# Nanobody variants against a short-chain dehydrogenase

The target was a short-chain dehydrogenase from Pseudomonadota.

Target sequence: MKNSEKKTVVVTGAAGGMGQAICRKFTANGYFVVAGDANQERLIATTDELNRIDQTALAKHGDLRSKAYCEDLIDTAISLTGRLDALVNNAGVITRGTILETSDEDWERTFDINLKSIFYTCRRAVAFMKDHGGGSIVNISSTWGIYPGPTHAAYCASKAAVATFSKCLGRDHAGDGIRINAVCPGEIDTPMLRSGFVHRGFDPDTAVAELSKSNPLGRLGAPEDIADAVYFLSSDAARFIAGTALEVAGAKAVY

Starting nanobody sequence: EVQLVESGGGLVQPGGSLTLSCAASGSTISKAGLAWYRQAPGKKRELVAGIDDSGDTVYADSVKGRFTISRDNAKNSVYLQMNSLRAEDTAVYYCAVRKSPGKYSIHWGQGTLVTVSS

Predicted structure:
């Protein structure tokens, strides 16, 4: 194909650690990125960096708890470029606490962002893709959605739901030419991880070094490790992969 | 039922300029995505430029810096300013309205021919 028309991807949580790496991976592979995030300043900084040479990204600020915003992310990509080749549901929040420490508000926020937002974006994306040549959707779960960690029941439950939801969609829509998969990251060196150590009173550099020793590959994952897996699943190399939950964790979780 | 009428095509010398216009009737376009596409003989129809309801734009790499899409919601119209035209810009140019609540649809104009030749 000699057509220079760029493919289009929507990425949620684009201004976060993994989100930025995902956006960079897709722009490096010739995609136009519609980048969504709740932090407007960081989102603009992220898209400005991506657009340094050519226009490759558009910032779309908003709150994933809003149905209208979730649908508008998808609609913007289609309205602007006429295409939606990929969707990456990367946004998420971590909710810490035992069941006794988890408020109704914590629970609702966790599920609104980690699961309900994915329902809205997927539903809108699938409606387009089924009639326009298919596409790829990757939903970011967690290894804690498969092998739950302690004192994080709301988070773990929400990520388990993402993994199962992705498998269901993969089964239901493969016949429409749409591949839908989950990526389950292990321990990735991100601001989210580091803030958890600071919250518990640890020095983050020392804590990361110690945690790295517990990983069979001898290190934490980098955001680029997740971005590479996400892009692989979105690419033609993954043309026979649908409805899977891919663990990207350095073998830590199978321990 | 939206109806789209393109105008402004014609024969132009290399390096010249043209403005394409597309007037919509039968429906307001203020909330729709608007676009110009083109199709050269023997080639697939390709996106030239898109503009959403917020005024954000995207361009094909081959036309960046030379073409400008704009919209005038009060006149229910979309425009394509084409500067520094080249022989490879020769094509039929189509206006498109892209609607998206629930079930996506694309409405096409009938096209206007642009020929870039000395």
């Amino acid at each position: 194909m000699k057509n220079s028309e760029k493919k289009t991807v929507v990425v949620t949580g684009a201004a976060g650690g993994m989100g930025q790496a995902i956006c960079r991976k897709f722009t490096a592979n010739g995609y136009f990125v519609v980048a969504g995030d709740a932090n407007q300043e960081r989102l603009i900084a992220t898209t400005d960096e991506l657009n340094r040479i050519d226009q490759t990204a558009l910032a779309k600020h908003g709150d994933l708890r809003s149905k209208a915003y979730c649908e508008d992310l998808i609609d913007t990509a289609i309205s602007l470029t006429g295409r939606l080749d990929a969707l990456v549901n990367n946004a998420g929040v971590i909710t810490r606490g035992t069941i006794l420490e988890t408020s109704d508000e914590d629970w609702e926020r966790t599920f609104d962002i980690n699961l309900k937002s994915i329902f809205y974006t997927c539903r809108r994306a699938v409606a387009f893709m089924k009639d326009h040549g298919g596409g790829s959707i990757v939903n970011i779960s967690s290894t804690w959605g498969i092998y739950p960690g302690p004192t994080h029941a709301a988070y773990c439950a929400s990520k388990a739901a993402v993994a199962t939801f992705s498998k269901c969609l993969g089964r239901d829509h493969a016949g429409d030419g749409i591949r839908i998969n989950a990526v389950c990251p292990g321990e990735i060196d991100t601001p989210m991880l580091r803030s958890g150590f600071v919250h518990r009173g640890f020095d983050p550099d020392t804590a990361v070094a110690e945690l790295s020793k517990s990983n069979p590959l001898g290190r934490l994952g980098a955001p680029e490790d997740i971005a590479d897996a996400v892009y692989f699943l979105s690419s033609d190399a993954a043309r026979f992969i649908a409805g899977t939950a891919l663990e990207v964790a350095g073998a830590k979780a199978v321990y | 039922e939206v109806q789209l009428v393109e105008s402004g095509g014609g024969l132009v010398q290399p390096g010249g300029s043209l403005t394409l216009s597309c007037a919509a009737s039968g429906s307001t376009i203020s909330k729709a995505g608007l676009a110009w596409y083109r199709q050269a003989p023997g080639k697939k129809r390709e996106l030239v430029a898109g503009i959403d309801d917020s005024g954000d734009t995207v361009y094909a790499d081959s036309v960046k810096g030379r073409f400008t899409i704009s919209r005038d919601n009060a006149k229910n119209s979309v425009y394509l300013q084409m500067n520094s035209l080249r022989a490879e810009d020769t094509a039929v140019y189509y206006c498109a309205v892209r609607k998206s609540p629930g079930k996506y649809s694309i409405h096409w104009g009938q096209g206007t021919l642009v020929t870039v030749s000395s």

All structures and binding outcomes here were computed predictions, and none was checked by experiment.

## Design 1: G102E

The first change put glutamate in place of Gly102, a residue in the binder's CDR3 that only grazed target Arg124. With G102E, binding was expected to decrease relative to the parent sequence, at this point the starting nanobody.

The variant could not be placed reliably on the target, so there were no new contacts to explain the result. A glutamate near an arginine looks attractive, but the loop may have needed glycine's flexibility or small size. Gly102 stayed.

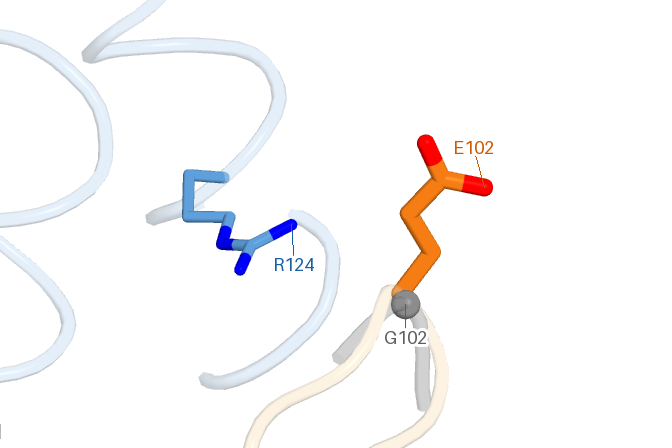
Close-up of G102E, with the old residue in gray, the new side chain in orange and target Arg124 in blue. In every panel, a dashed line is a polar contact in that particular model; the text counts only contacts that most of the models share.

## Design 2: R98F

Arg98 in CDR3 was changed to phenylalanine. The arginine had hydrogen-bonded to the backbone of target Ser79, Leu80 and Thr81 while resting against Thr81 and Gly82, where a helix gives way to a loop. The R98F variant was predicted to rank below the parent sequence as a binder.

No dependable bound arrangement emerged. The last turn of a helix typically exposes backbone carbonyls, and phenylalanine's side chain has no hydrogen-bond donor to offer them, which probably accounted for the loss. The change was dropped.

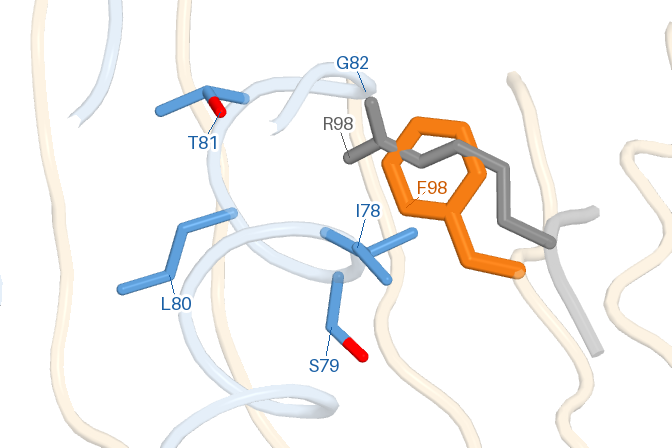
R98F beside target Ile78, Ser79, Leu80, Thr81 and Gly82.

## Design 3: S100V

Valine replaced Ser100 in CDR3, which had made only marginal contact with target Asp75 and Arg124. The call for S100V was that predicted binding went up sharply.

Val100 settled against target Asp75, Ile78 and Ser79. Its branched, nonpolar side chain likely covered the helix surface around Ile78 better than a small, polar serine could. S100V became part of the parent sequence.

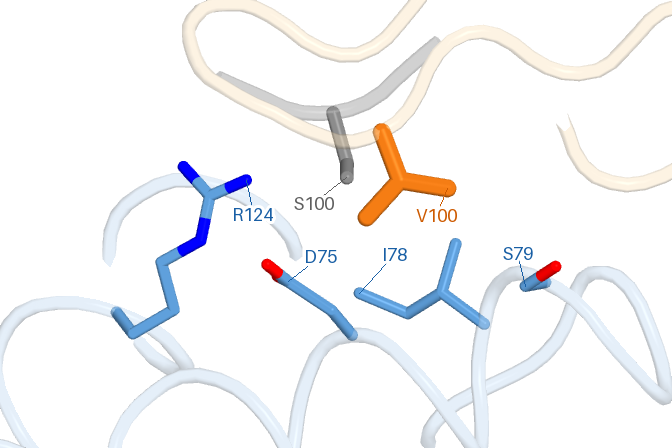
S100V with target Asp75, Ile78, Ser79 and Arg124.

## Design 4: D52L

In CDR2, Asp52 lay against target Leu80 and was changed to leucine. In summary, D52L was a predicted improvement.

Leu52 kept the contact with Leu80 and also reached target Ser79. Holding a carboxylate against a hydrocarbon side chain costs it some hydration with little in return, so a nonpolar residue of similar shape was plausibly the better partner. The parent sequence now carried S100V+D52L.

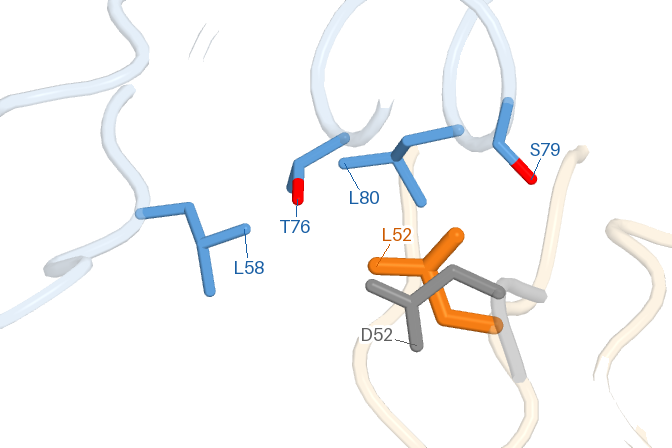
D52L with target Leu58, Thr76, Ser79 and Leu80.

## Design 5: Y104H

Histidine was substituted for CDR3 Tyr104, whose ring had leaned on target Ile78, Phe128 and His132. Once Y104H was included, binding was expected to fall relative to the parent sequence.

His104 retained only the contact with Phe128. The smaller, more polar ring apparently could not span this largely hydrophobic and aromatic patch, and the tyrosine was kept.

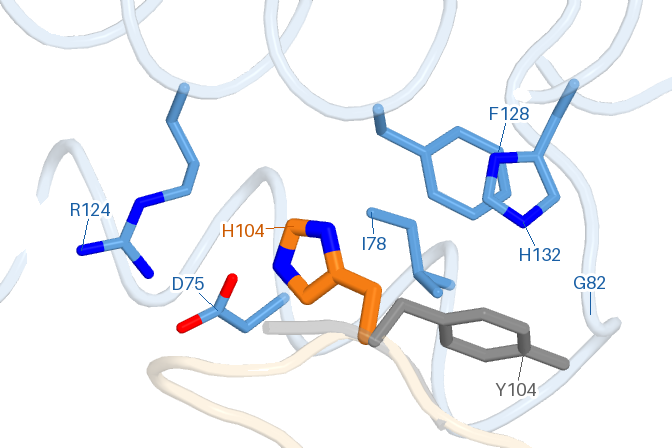
Y104H among target residues including Ile78, Phe128 and His132.

## Design 6: R98Y

This design exchanged binder Arg98 for tyrosine. In the current parent sequence, the arginine hydrogen-bonded to the backbone of target Ser79 and Leu80 and lay against Thr81 and Gly82. With R98Y, the nanobody ranked far below the parent sequence in predicted binding.

Tyr98 touched target Ser79 and Gly82 and hydrogen-bonded to the Gly82 backbone, but the bonds to Ser79 and Leu80 were gone. Elsewhere, binder Tyr104 gained hydrogen bonds to target Asp75 and Arg124 and lost contact with His132. The new bonds evidently did not compensate. Tyrosine's long, rigid side chain may have held its donor in a poor position for the end of the helix. The change was not kept.

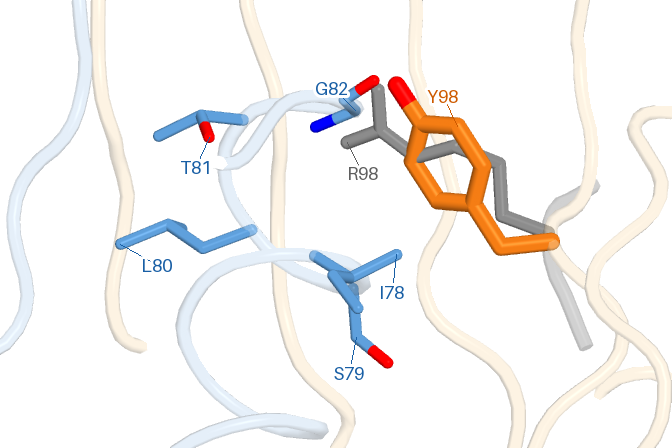
R98Y beside the target segment from Ile78 to Gly82.

## Design 7: R98H

The same Arg98, with its bonds to the backbone of target Ser79 and Leu80, was next changed to histidine. The computed call for R98H was that binding went up.

His98 hydrogen-bonded to the backbone of target Ser79 and Gly82 and fitted against Ser79, Thr81 and Gly82. Unlike tyrosine, it preserved the Ser79 bond. A compact polar ring probably suited the helix end while giving up less conformational freedom than arginine. The parent sequence became S100V+D52L+R98H.

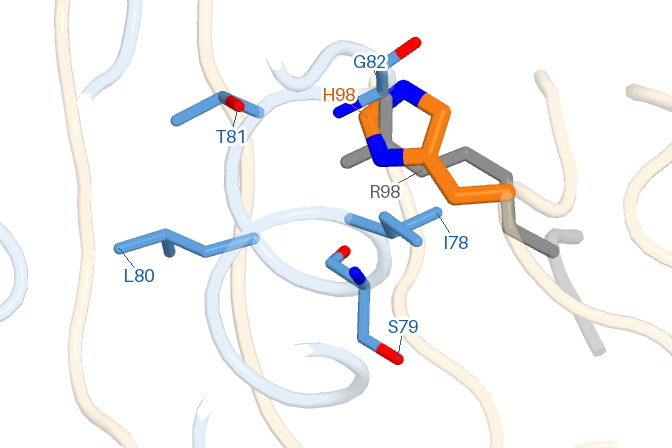
R98H with target Ile78, Ser79, Leu80, Thr81 and Gly82.

## Design 8: G33S

Serine replaced Gly33 in CDR1. This glycine had formed a backbone hydrogen bond with target Ser79 in the starting nanobody, but by now only brushed it. Overall, G33S was a predicted setback.

Ser33 made fuller contact with Ser79, while binder His98 lost its contact with target Thr81 and its bond to the Gly82 backbone. Even a small side chain here seemed to nudge the interface enough to disturb CDR3. Glycine was retained.

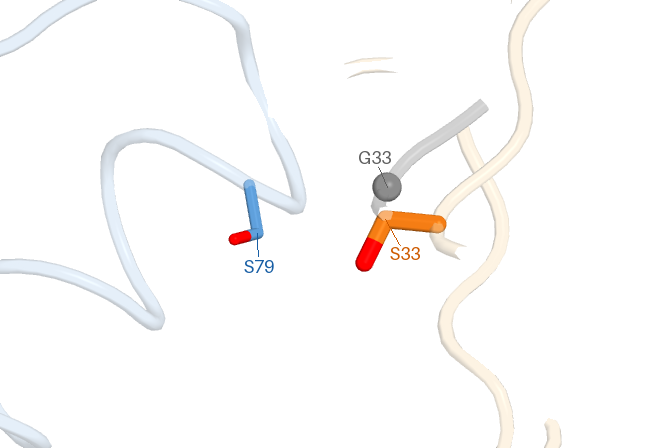
G33S next to target Ser79.

## Design 9: G33V

Binder Gly33, still in light contact with target Ser79, was then changed to valine. For the G33V variant, binding was expected to drop steeply relative to the parent sequence.

The prediction gave no trustworthy complex. Together with the serine result, this suggested that there was little room between CDR1 and the target helix, with the bulkier side chain costing more. The parent sequence was unchanged.

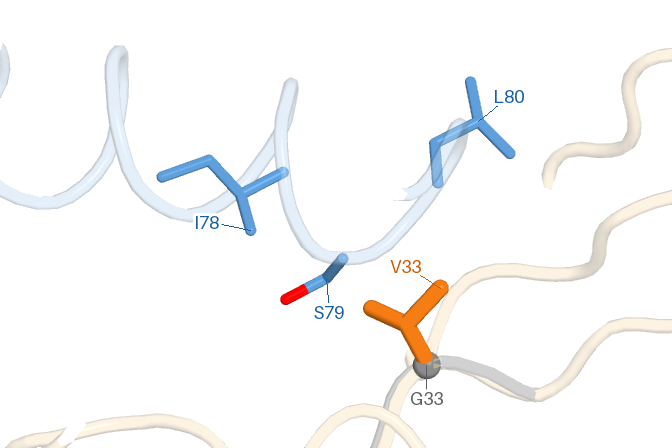
G33V laid onto the parent sequence's pose, with target Ile78, Ser79 and Leu80.

## Design 10: L34V

The neighboring CDR1 residue, Leu34, had only a glancing contact with target Ser79 and was shortened to valine. With L34V, the nanobody was predicted to rank alongside the parent sequence as a binder.

Val34 met Ser79 just as lightly. This side chain usually points into a nanobody's core, so a conservative swap may have been almost invisible to the target. It was not carried forward.

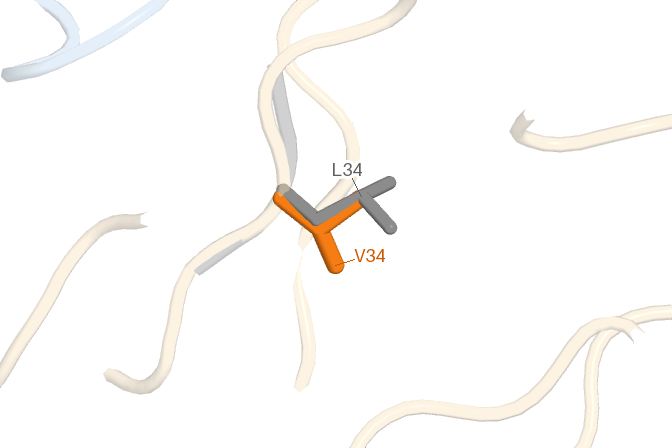
L34V, with no target residue close enough to be drawn.

## Design 11: I51V

Ile51 in CDR2, which scarcely reached target Leu80, was trimmed to valine. For I51V, the call on predicted binding was flat.

Val51 had the same faint contact with Leu80. Both residues are branched and hydrophobic, and the carbon that was removed had presumably contributed little to the interface. Ile51 remained.

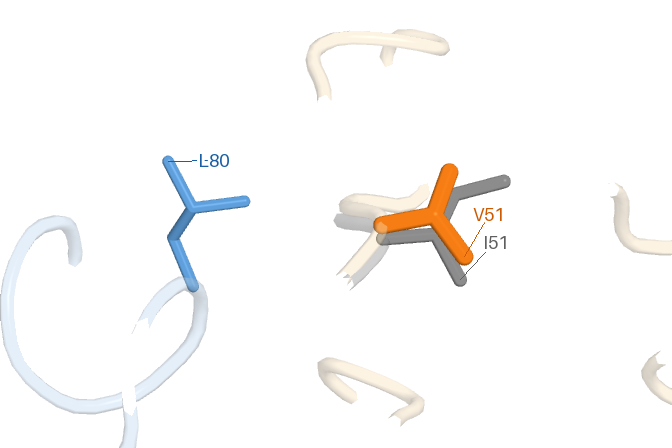
I51V near target Leu80.

## Design 12: H98I

Isoleucine took the place of binder His98, which had hydrogen-bonded to the backbone of target Ser79 and Gly82 and also contacted Thr81. H98I amounted to a large predicted setback.

Ile98 rested on target Ile78 and Ser79 but formed no hydrogen bonds. As with phenylalanine, a nonpolar side chain likely left the target's backbone groups without a partner. The favored residues at this position, arginine and histidine, shared a bond to the Ser79 backbone that none of the others showed. His98 was kept.

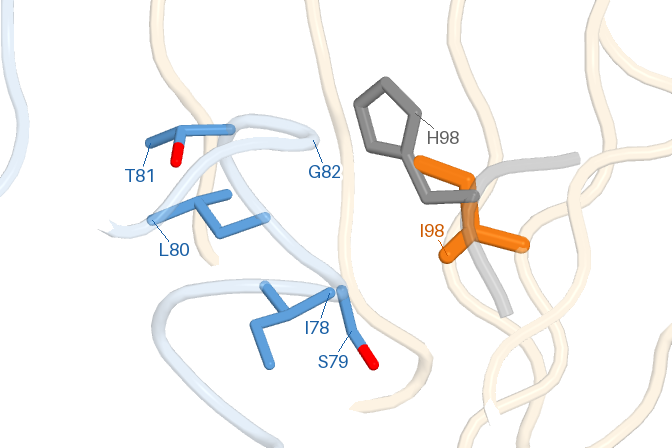
H98I beside target residues Ile78 through Gly82.

## Design 13: S105D

Ser105 in CDR3 had no consistent contact with the target and was changed to aspartate. With S105D in place, binding was expected to stay level with the parent sequence.

Asp105 found no lasting partner either, and the added charge probably remained in solvent. The adjacent binder Tyr104 picked up a contact with target Ala127, without a clear effect on the ranking. The change was left out.

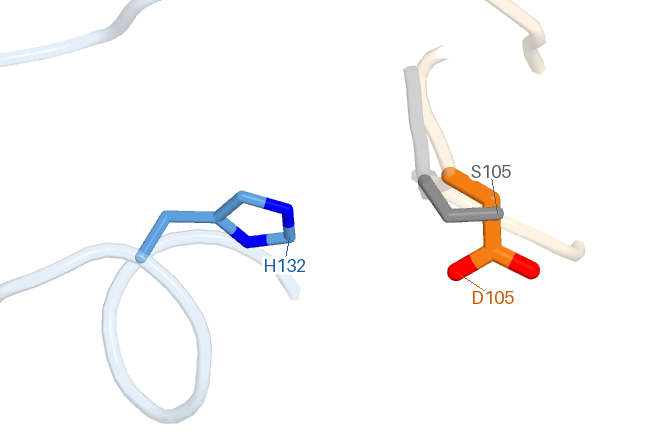
S105D with target His132.

## Design 14: G50M

Methionine was introduced at CDR2 Gly50, which had lain just within reach of target Leu80. The G50M variant was predicted to rank far below the parent sequence as a binder.

No reliable binding geometry was found. Binder Leu52 and Val58 already lay against Leu80, so a long side chain at position 50 may have crowded the helix away from them. Gly50 stayed.

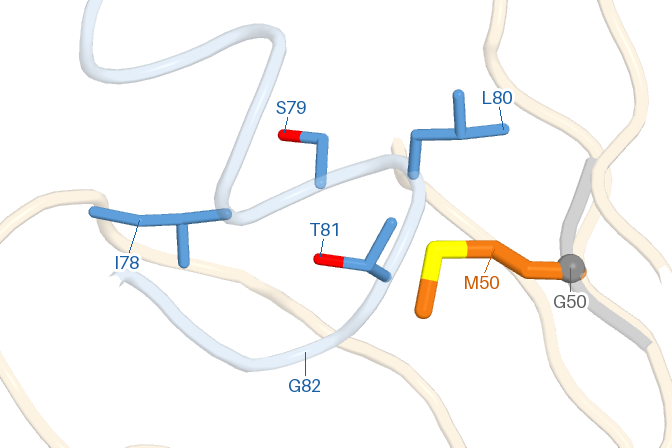
G50M laid onto the parent sequence's pose, with target Ile78 through Gly82.

## Design 15: G50V

Binder Gly50, with its slight contact to target Leu80, was also changed to valine. The call for G50V was that predicted binding went down sharply.

Again the complex could not be modelled with confidence. Since both a flexible side chain and a shorter, branched one fared badly, the simplest inference was that the target helix needed the space glycine left open. The change was discarded.

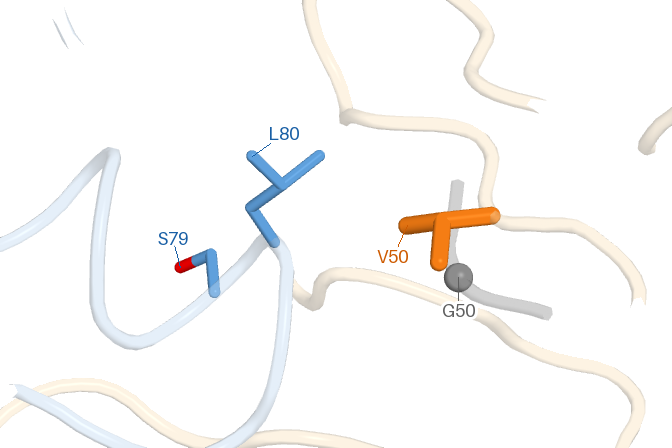
G50V with target Ser79 and Leu80.

## The best design and what the predictions favor

The best design was S100V+D52L+R98H, which ranked far above the starting nanobody in predicted binding and had a confidently modelled interface.

Final sequence: EVQLVESGGGLVQPGGSLTLSCAASGSTISKAGLAWYRQAPGKKRELVAGILDSGDTVYADSVKGRFTISRDNAKNSVYLQMNSLRAEDTAVYYCAVHKVPGKYSIHWGQGTLVTVSS

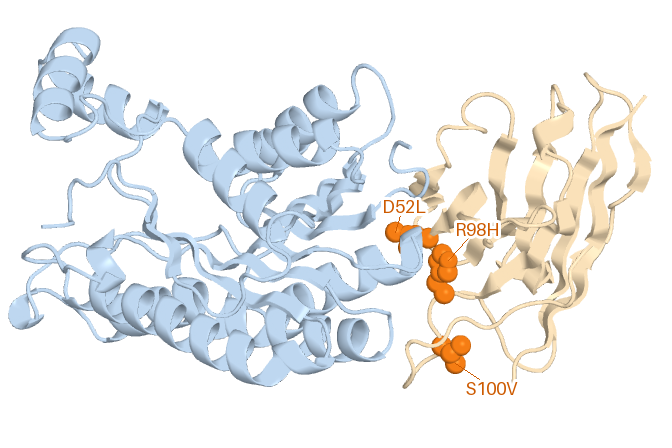
The whole final complex, with the target in pale blue, the binder in pale orange and the side chains that differ from the start as orange spheres.

The predictions favored a binder that closely surrounded the end of the target helix, from Ile78 to the loop residue Gly82. Binder position 98 did best with a side chain that hydrogen-bonded to the Ser79 backbone, with histidine ahead of arginine. Along the helix, nonpolar residues were preferred: leucine at binder position 52 against Ser79 and Leu80, and valine at 100 near Ile78. At 104, tyrosine covered target Ile78, Phe128 and His132 better than histidine did.

Other contacts in the final model were never varied. Binder Val58 met target Phe32, Leu80 and Thr81, binder Leu47 met target Thr81, and binder Asp56 met target Leu58. Binder Asp61 formed a salt bridge with target Lys6, while binder Lys64 hydrogen-bonded to the backbone of target Gln55 but sat near the like charge of Lys6.

The changes tried at binder positions 34, 51 and 105 made little difference. The predictions argued against phenylalanine, tyrosine or isoleucine at 98 and against glutamate at 102. They also favored keeping glycine at 33 and 50, where light contact with the target apparently did not mean there was room for a side chain.